# Side-chain replacements in a minibinder against a transglutaminase-like domain-containing protein

A phenylalanine in a loop near the start of the target chain marked the site examined here, a surface of loops and helices. The target was a transglutaminase-like domain-containing protein from the Bacteroidota/Chlorobiota group, and the binder was a 63-residue minibinder. All structures and effects on binding were computed, not measured in a laboratory.

Target sequence: MGLPDFAITSQESISQAFLAQKIFTFHQAIDIVRNLPYGRNSNKADLTSLFRDQRGTCSTKHAILKKLADEHHVHNLKLIMGMFRMNARNAPEVAGTLQASHLEYIPEAHCYLRYQDSRYDYTKKSSTPADFEGDLKEEIEIQPEQITDFKVEYHKKVIADWLAAHPAIKYSPEELWAIREKCIGDLAAQL

Starting binder sequence: NEPPLEISTEEVEGFAGMTEEEFRAFIKRKIKEQGMKNAPKTLKRFLRVFRRYKKVAEEEAKQ

Structure prediction before any mutation:
């Protein structure tokens, strides 16, 4: 693991939540978070809901780790939103929905971490940056608070621009978003 | 503002076997090796973590 390790010493809220779970180092925090089942959280604005829900998404898992690092002044660990072409090769779980919808891919927003020159993906125990790196089209640095409204609004704008650039695709932005939501259901069903 | 003292998970797991005197020596050595600018504050923060870890270890031993 190429990320720095450190003891959790901060008195701030995310650090205290990890300590309450008897998690004492950053690497222990990563290990616990990556091993949680994949699933949507009850309140994305409260990252500690990850502990109450006993699950998380790429957004909540990476945002809580970013916030933990920020509480220790490790600011060169960055939370990234990457826009990639989600397709049947990089996400076999969604192949059926893509085929039924006559789409080769959907622009998808994926959250992960960057540190120095490397990407780190702790969405699932089996996750690796190789799953999406070859299909990345854009990366932006975001803050933990931006995983809610900002992320959704940005993603919807990317889809709208994409549809405008691909007039052969006859879906409205709303129809495409519904197909995208079905794909997210497909990903969540594969624990 | 100062990045945290780098201490591995394995090293933290070793705290349970240390006396407070041994722990102070360990942290002071780490501070010197890594060139920490605010040594007293760093030591104070780590003593708090050490005491919490020992308390958790004692509570688990009662089970």
């Amino acid at each position: 693991m190429g990320l720095p390790d450190f003891a959790i010493t901060s008195q701030e809220s995310i650090s205290q939540a990890f300590l309450a779970q008897k998690i004492f180092t950053f690497h222990q925090a990563i290990d616990i978070v990556r091993n949680l089942p994949y699933g949507r959280n009850s309140n994305k604005a409260d990252l500690t809901s990850l502990f109450r829900d006993q699950r998380g998404t790429c957004s909540t898992k990476h945002a809580i780790l970013k916030k933990l690092a920020d509480e220790h002044h490790v600011h060169n660990l960055k939370l990234i939103m990457g826009m990639f072409r989600m397709n049947a090769r990089n996400a076999p779980e969604v192949a059926g929905t893509l085929q039924a919808s006559h789409l080769e891919y959907i622009p998808e927003a994926h959250c992960y971490l960057r540190y120095q020159d490397s990407r780190y993906d702790y969405t699932k125990k089996s996750s690796t940056p190789a799953d999406f790196e070859g299909d990345l089209k854009e990366e932006i640095e975001i803050q933990p608070e931006q995983i809610t409204d900002f992320k959704v609004e940005y993603h919807k704008k990317v889809i709208a621009d994409w549809l405008a650039a691909h007039p052969a695709i006859k879906y409205s932005p709303e129809e495409l978003w519904a197909i995208r939501e079905k794909c997210i259901g497909d990903l969540a069903a594969q624990l | 503002n100062e990045p945290p003292l780098e201490i591995s998970t394995e090293e933290v797991e070793g705290f349970a076997g240390m006396t407070e005197e041994e722990f102070r020596a360990f942290i002071k050595r780490k501070i010197k090796e890594q060139g920490m600018k605010n040594a007293p504050k760093t030591l104070k923060r780590f003593l708090r973590v050490f005491r919490r870890y020992k308390k958790v270890a004692e509570e688990e031993a009662k089970q």

In the starting complex, binder P4 rested against that phenylalanine, target F6, and against target H72 and V74. Binder helix 1 met target D5, T25 and Q28, while helix 3 ran from target A7 and T9 to K22 and F24. Each candidate was compared with the parent sequence, the best design at that point.

## 1. F23A

If F23A were made, binding to the target would probably be greatly improved. Neither phenylalanine nor alanine at this position in binder helix 2 made lasting contact with the target. Elsewhere, binder I7 gained packing against target F6 and A7, and binder R45 lost its hydrogen bond to target T9. The benefit therefore appeared indirect: removing a bulky ring may have let the binder's N-terminal loop settle against the target. F23A was carried forward.

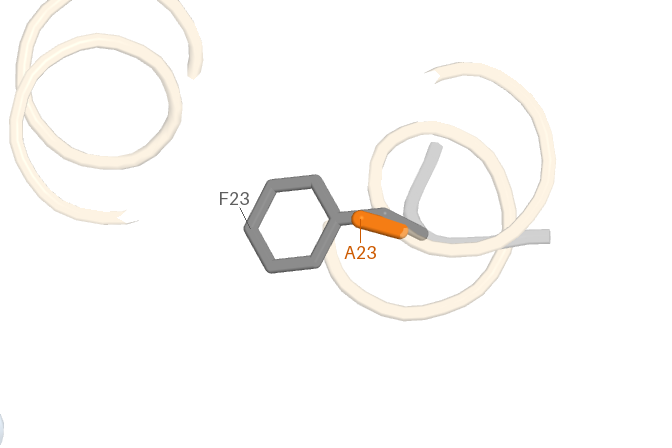
Close-up of F23A, with the old side chain gray and the new one orange; target residues, blue in close-ups, were too distant to be drawn. In every panel, a dashed line is a polar contact in that particular model; a bond that most other predictions lack is treated as absent in the text.

## 2. E13K

For the binder in complex with the target, E13K was predicted to be roughly affinity-neutral. Glutamate at this helix 1 position only grazed target Q28, and lysine did the same. Tolerance of a full charge reversal suggested that charge mattered little beside this neutral amide. The parent sequence was retained.

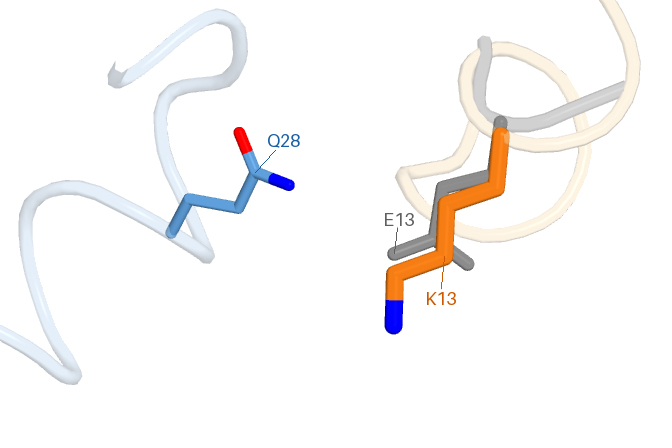
Close-up of E13K with target Q28.

## 3. E2N

Carrying E2N, the binder was strongly impaired in predicted binding relative to the parent sequence. Binder E2, in the N-terminal loop, brushed target H72 and H73, as did the asparagine, so the contacts did not explain the loss. One possibility was that a negative charge near the two histidines had been useful. The replacement was dropped.

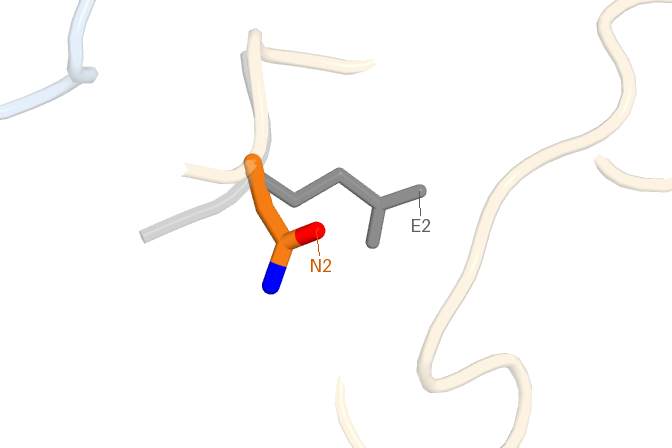
Close-up of E2N, with no target residue near enough to be drawn.

## 4. N1Y

Once N1Y was introduced, the binder was expected to hold the target much more loosely. Asparagine at the tip of the binder's loop made only marginal contact with target H73, whereas tyrosine packed against it. Aromatic rings often pair well with histidine, and the contacts gave no clear reason for the decline. Accommodating the ring may have strained the loop. The parent sequence stood.

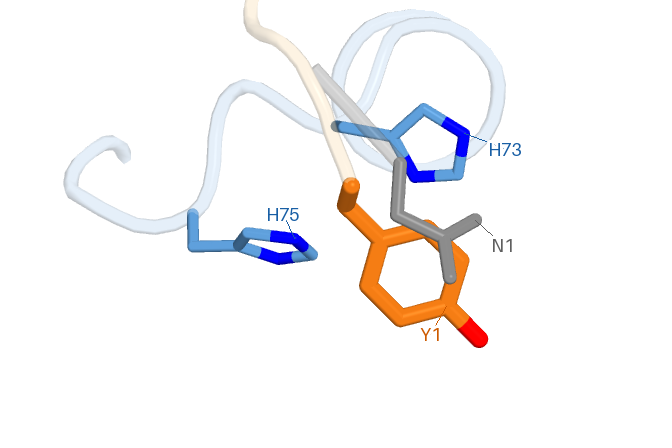
Close-up of N1Y with target H73 and H75.

## 5. E13D

The model suggested that E13D left affinity lower than before. Aspartate kept the faint contact that glutamate had made with target Q28, but binder I7 lost its packing against target F6 and A7. Since lysine had been tolerated here, side-chain length or helix stability seemed a likelier cause than charge. Aspartate is a poorer helix former than either, and may have disturbed helix 1 and the loop before it. The candidate was set aside.

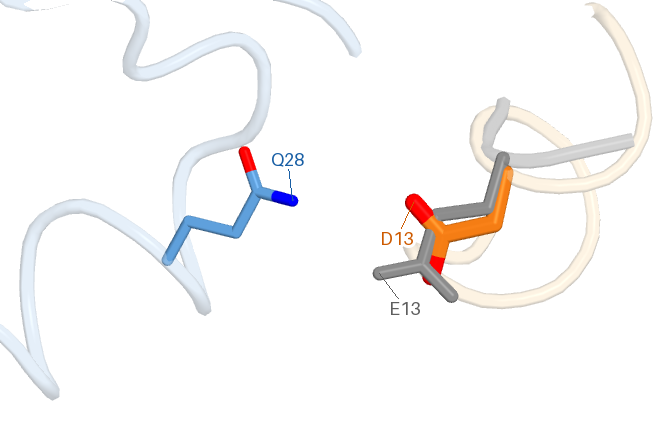
Close-up of E13D with target Q28.

## 6. E13R

Following E13R, the complex showed essentially unchanged predicted binding. Arginine, like glutamate, lay just within reach of target Q28. Together, the replacements at binder position 13 suggested that a long, helix-compatible side chain of either charge sufficed. The parent sequence kept its glutamate.

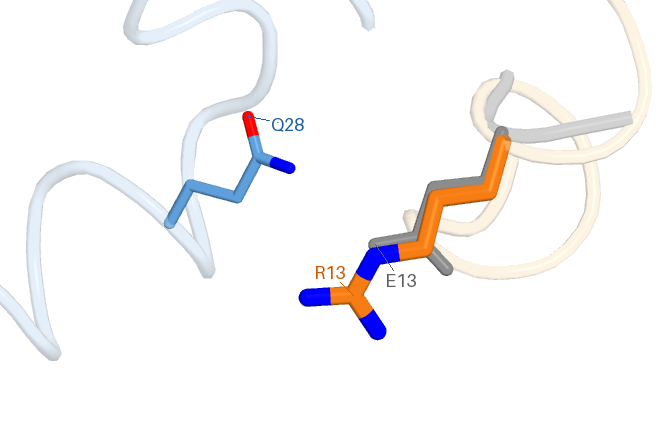
Close-up of E13R with target Q28.

## 7. R48N

If R48N were made, binding would probably be severely compromised. Binder R48, in helix 3, lightly touched target Q11, while asparagine held no stable contact. Binder V49 gained packing against target A7, but binder I7 lost its main-chain hydrogen bond with target F6. A short residue with low helix propensity may have shifted helix 3 and, through it, the loop's alignment on the target. The replacement was not kept.

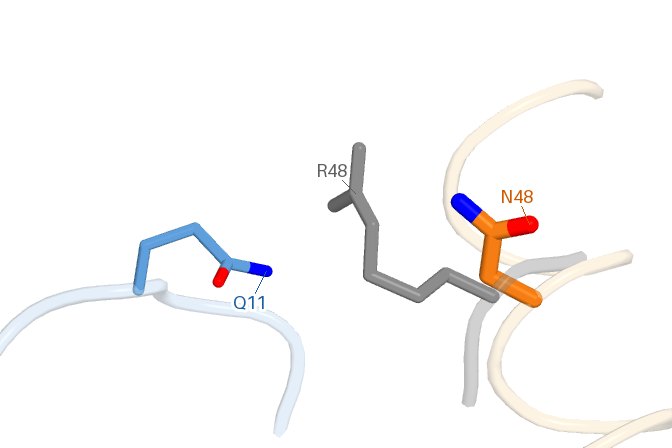
Close-up of R48N with target Q11.

## 8. P4L

In the modelled complex, P4L was a strongly affinity-reducing change. Binder P4 had nestled among target F6, H72 and V74, and with leucine the binder could not be placed reliably, leaving its new contacts unknown. Proline offers a compact nonpolar ring that sits well against aromatic side chains, and it also restricts the backbone. Losing either property could have accounted for the result. Proline was retained.

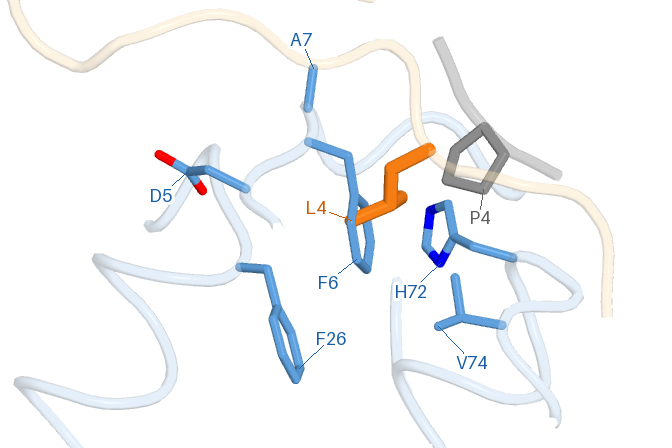
Close-up of P4L laid onto the parent's pose, with target D5, F6, A7, F26, H72 and V74.

## 9. I7H

With I7H, the binder was computed to bind far less well than the parent sequence. Binder I7 had formed main-chain hydrogen bonds with target D5 and F6 while packing against target F6 and A7. The histidine candidate yielded no trustworthy binding geometry. Isoleucine is hydrophobic and β-branched, favoring an extended backbone, so it plausibly supported both the packing and the strand-like pairing better than a polar ring could. The candidate was discarded.

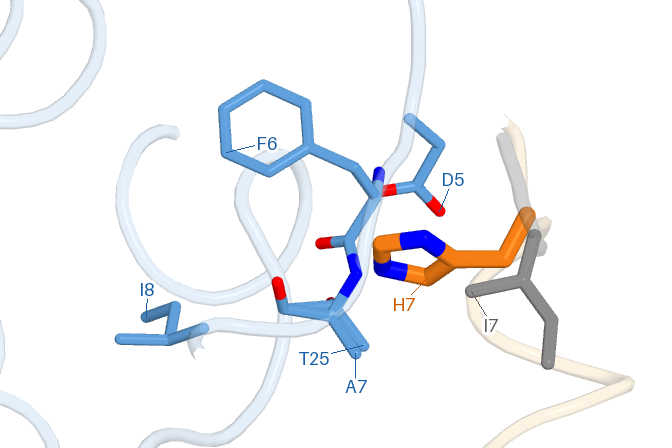
Close-up of I7H laid onto the parent's pose, with target D5, F6, A7, I8 and T25.

## 10. E2L

Once E2L was in place, the binder was predicted to bind much more weakly. Leucine skimmed target H72 and H73 just as glutamate had, so the contacts again offered no explanation. A polar and a nonpolar replacement had both removed the charge and both fared poorly, which was consistent with a role for the carboxylate. Binder E2 was kept.

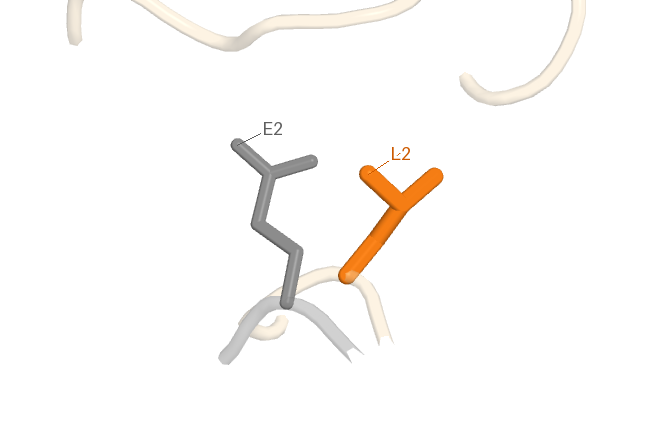
Close-up of E2L, with no target residue near enough to be drawn.

## 11. R45A

The model indicated that R45A left affinity higher than before. In the parent sequence, this helix 3 arginine scarcely reached target T9. Alanine packed against that threonine, and binder R48 gained a hydrogen bond to its backbone. A small, helix-favoring side chain probably allowed a closer approach to the target loop than a long, flexible one. R45A joined F23A in the parent sequence.

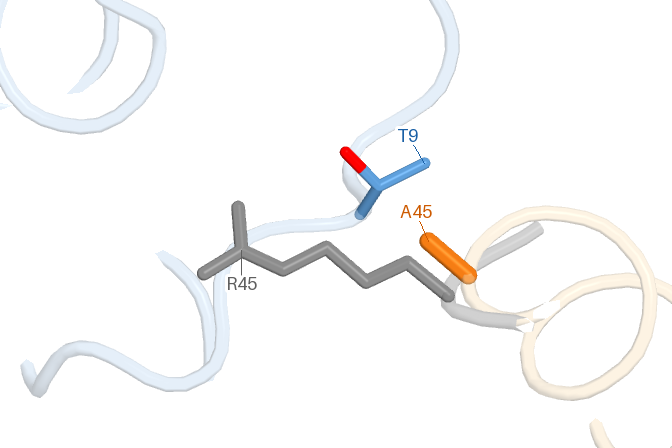
Close-up of R45A with target T9.

## 12. F46H

Following F46H, the complex showed improved predicted binding. Phenylalanine in binder helix 3 had lain against target A7 and T9, and histidine kept only the contact with the threonine. Binder N1 also gained packing against target H73. The smaller, more polar ring may have better suited the hydroxyl-bearing threonine, although the local contacts alone did not explain the gain. F46H was carried forward.

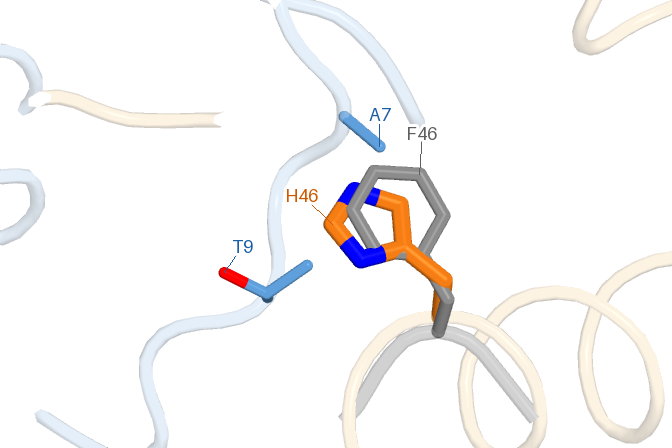
Close-up of F46H with target A7 and T9.

## 13. N38D

If N38D were made, binding would probably be left about as it was. Neither residue at this binder loop position had a persistent contact with the target. Aspartate resembles asparagine in size and shape, and its added charge apparently mattered little away from the interface. The parent sequence was unchanged.

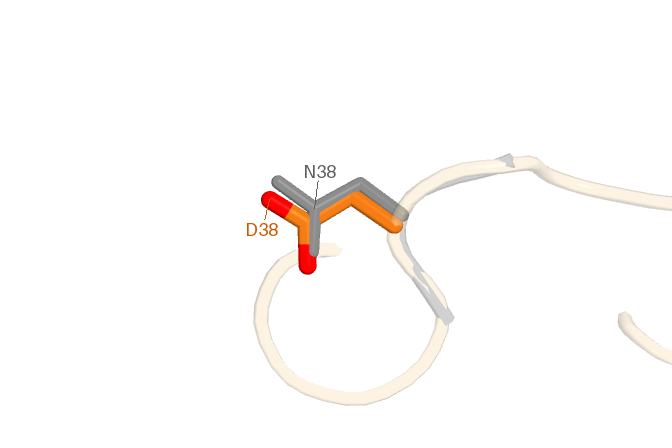
Close-up of N38D, with no target residue near enough to be drawn.

## 14. R48F

For the binder on this target, R48F was computed to be a nearly affinity-neutral change. Arginine had hydrogen-bonded to the backbone of target T9 and packed against target Q11, and phenylalanine preserved neither contact. Binder V49 moved its packing from target T9 to A7.

The arginine's contacts thus seemed dispensable in this background. Unlike asparagine, phenylalanine left the main-chain pairing of binder I7 intact, perhaps because of its bulk, though the two replacements were made in different parents. Arginine was retained.

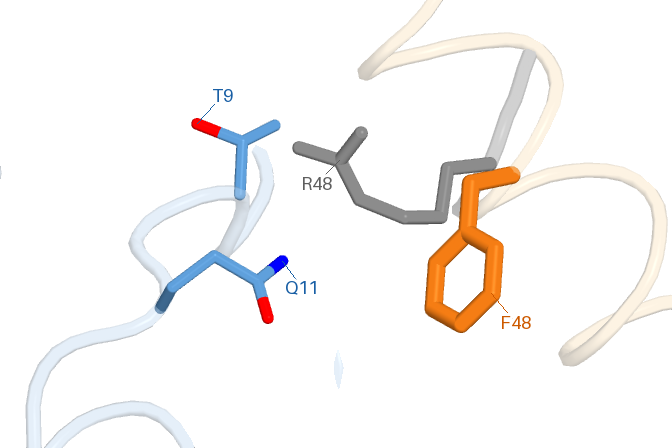
Close-up of R48F with target T9 and Q11.

## 15. S8K

Carrying S8K, the binder was about equal to the parent sequence in predicted binding. Serine, in the binder loop just before helix 1, made only glancing contact with target D5, and so did lysine. No salt bridge appeared despite the opposite charges, possibly because the lysine remained mostly in solvent. The replacement was not adopted.

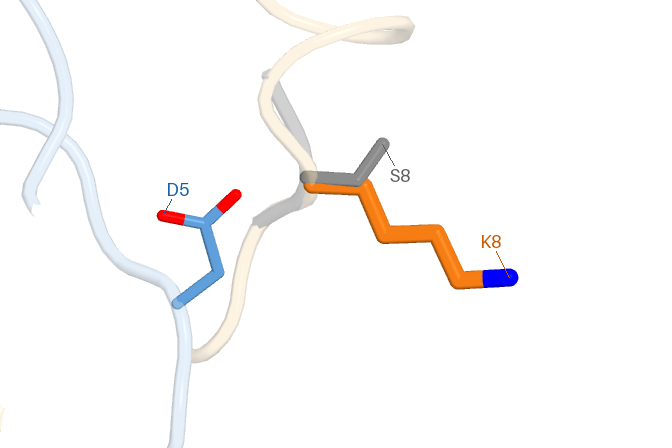
Close-up of S8K with target D5.

## The best design and the target's preferences

The best design carried F23A/R45A/F46H. It was predicted to bind far better than the starting sequence, and its interface was modelled with confidence.

Final binder sequence: NEPPLEISTEEVEGFAGMTEEEARAFIKRKIKEQGMKNAPKTLKAHLRVFRRYKKVAEEEAKQ

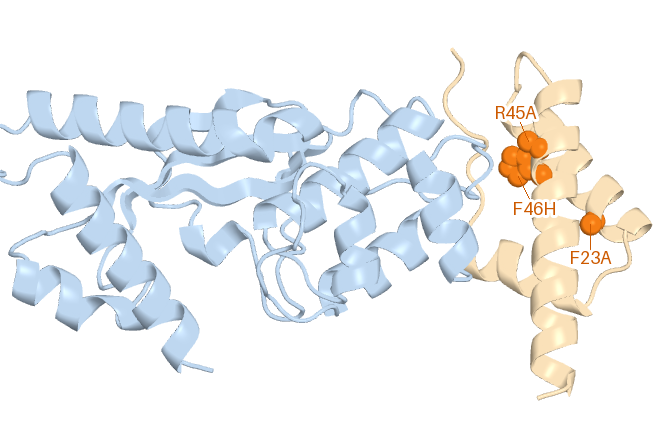
The whole final complex, with the target pale blue, the binder pale orange and the side chains that differ from the start as orange spheres.

The predictions favored an N-terminal binder loop fitted closely around target F6. This called for proline at position 4, against target F6, H72 and V74, and isoleucine at position 7, with its backbone paired to target D5 and F6. Glutamate was preferred at binder position 2 and asparagine at position 1.

In helix 1, binder T9 hydrogen-bonded to target D5 and T25, and binder V12 lay against target T25, though neither position was varied. Binder E13 hydrogen-bonded to target Q28 in the final complex, but long basic residues had served about as well in an earlier parent.

In helix 3, the predictions favored alanine at position 45 and histidine at 46, which joined binder V49 around target T9, and a large side chain at 48. Farther along, binder R52, Y53 and V56 covered target F24 and its neighbors L19 and K22, and binder E60 formed a salt bridge with target K22. The importance of these last contacts was untested. Away from the interface, alanine was strongly preferred to phenylalanine at binder position 23.

The binder changes to avoid, according to the predictions, were tyrosine at position 1, neutral replacements at 2, leucine at 4, histidine at 7, and short polar residues at helical positions 13 and 48.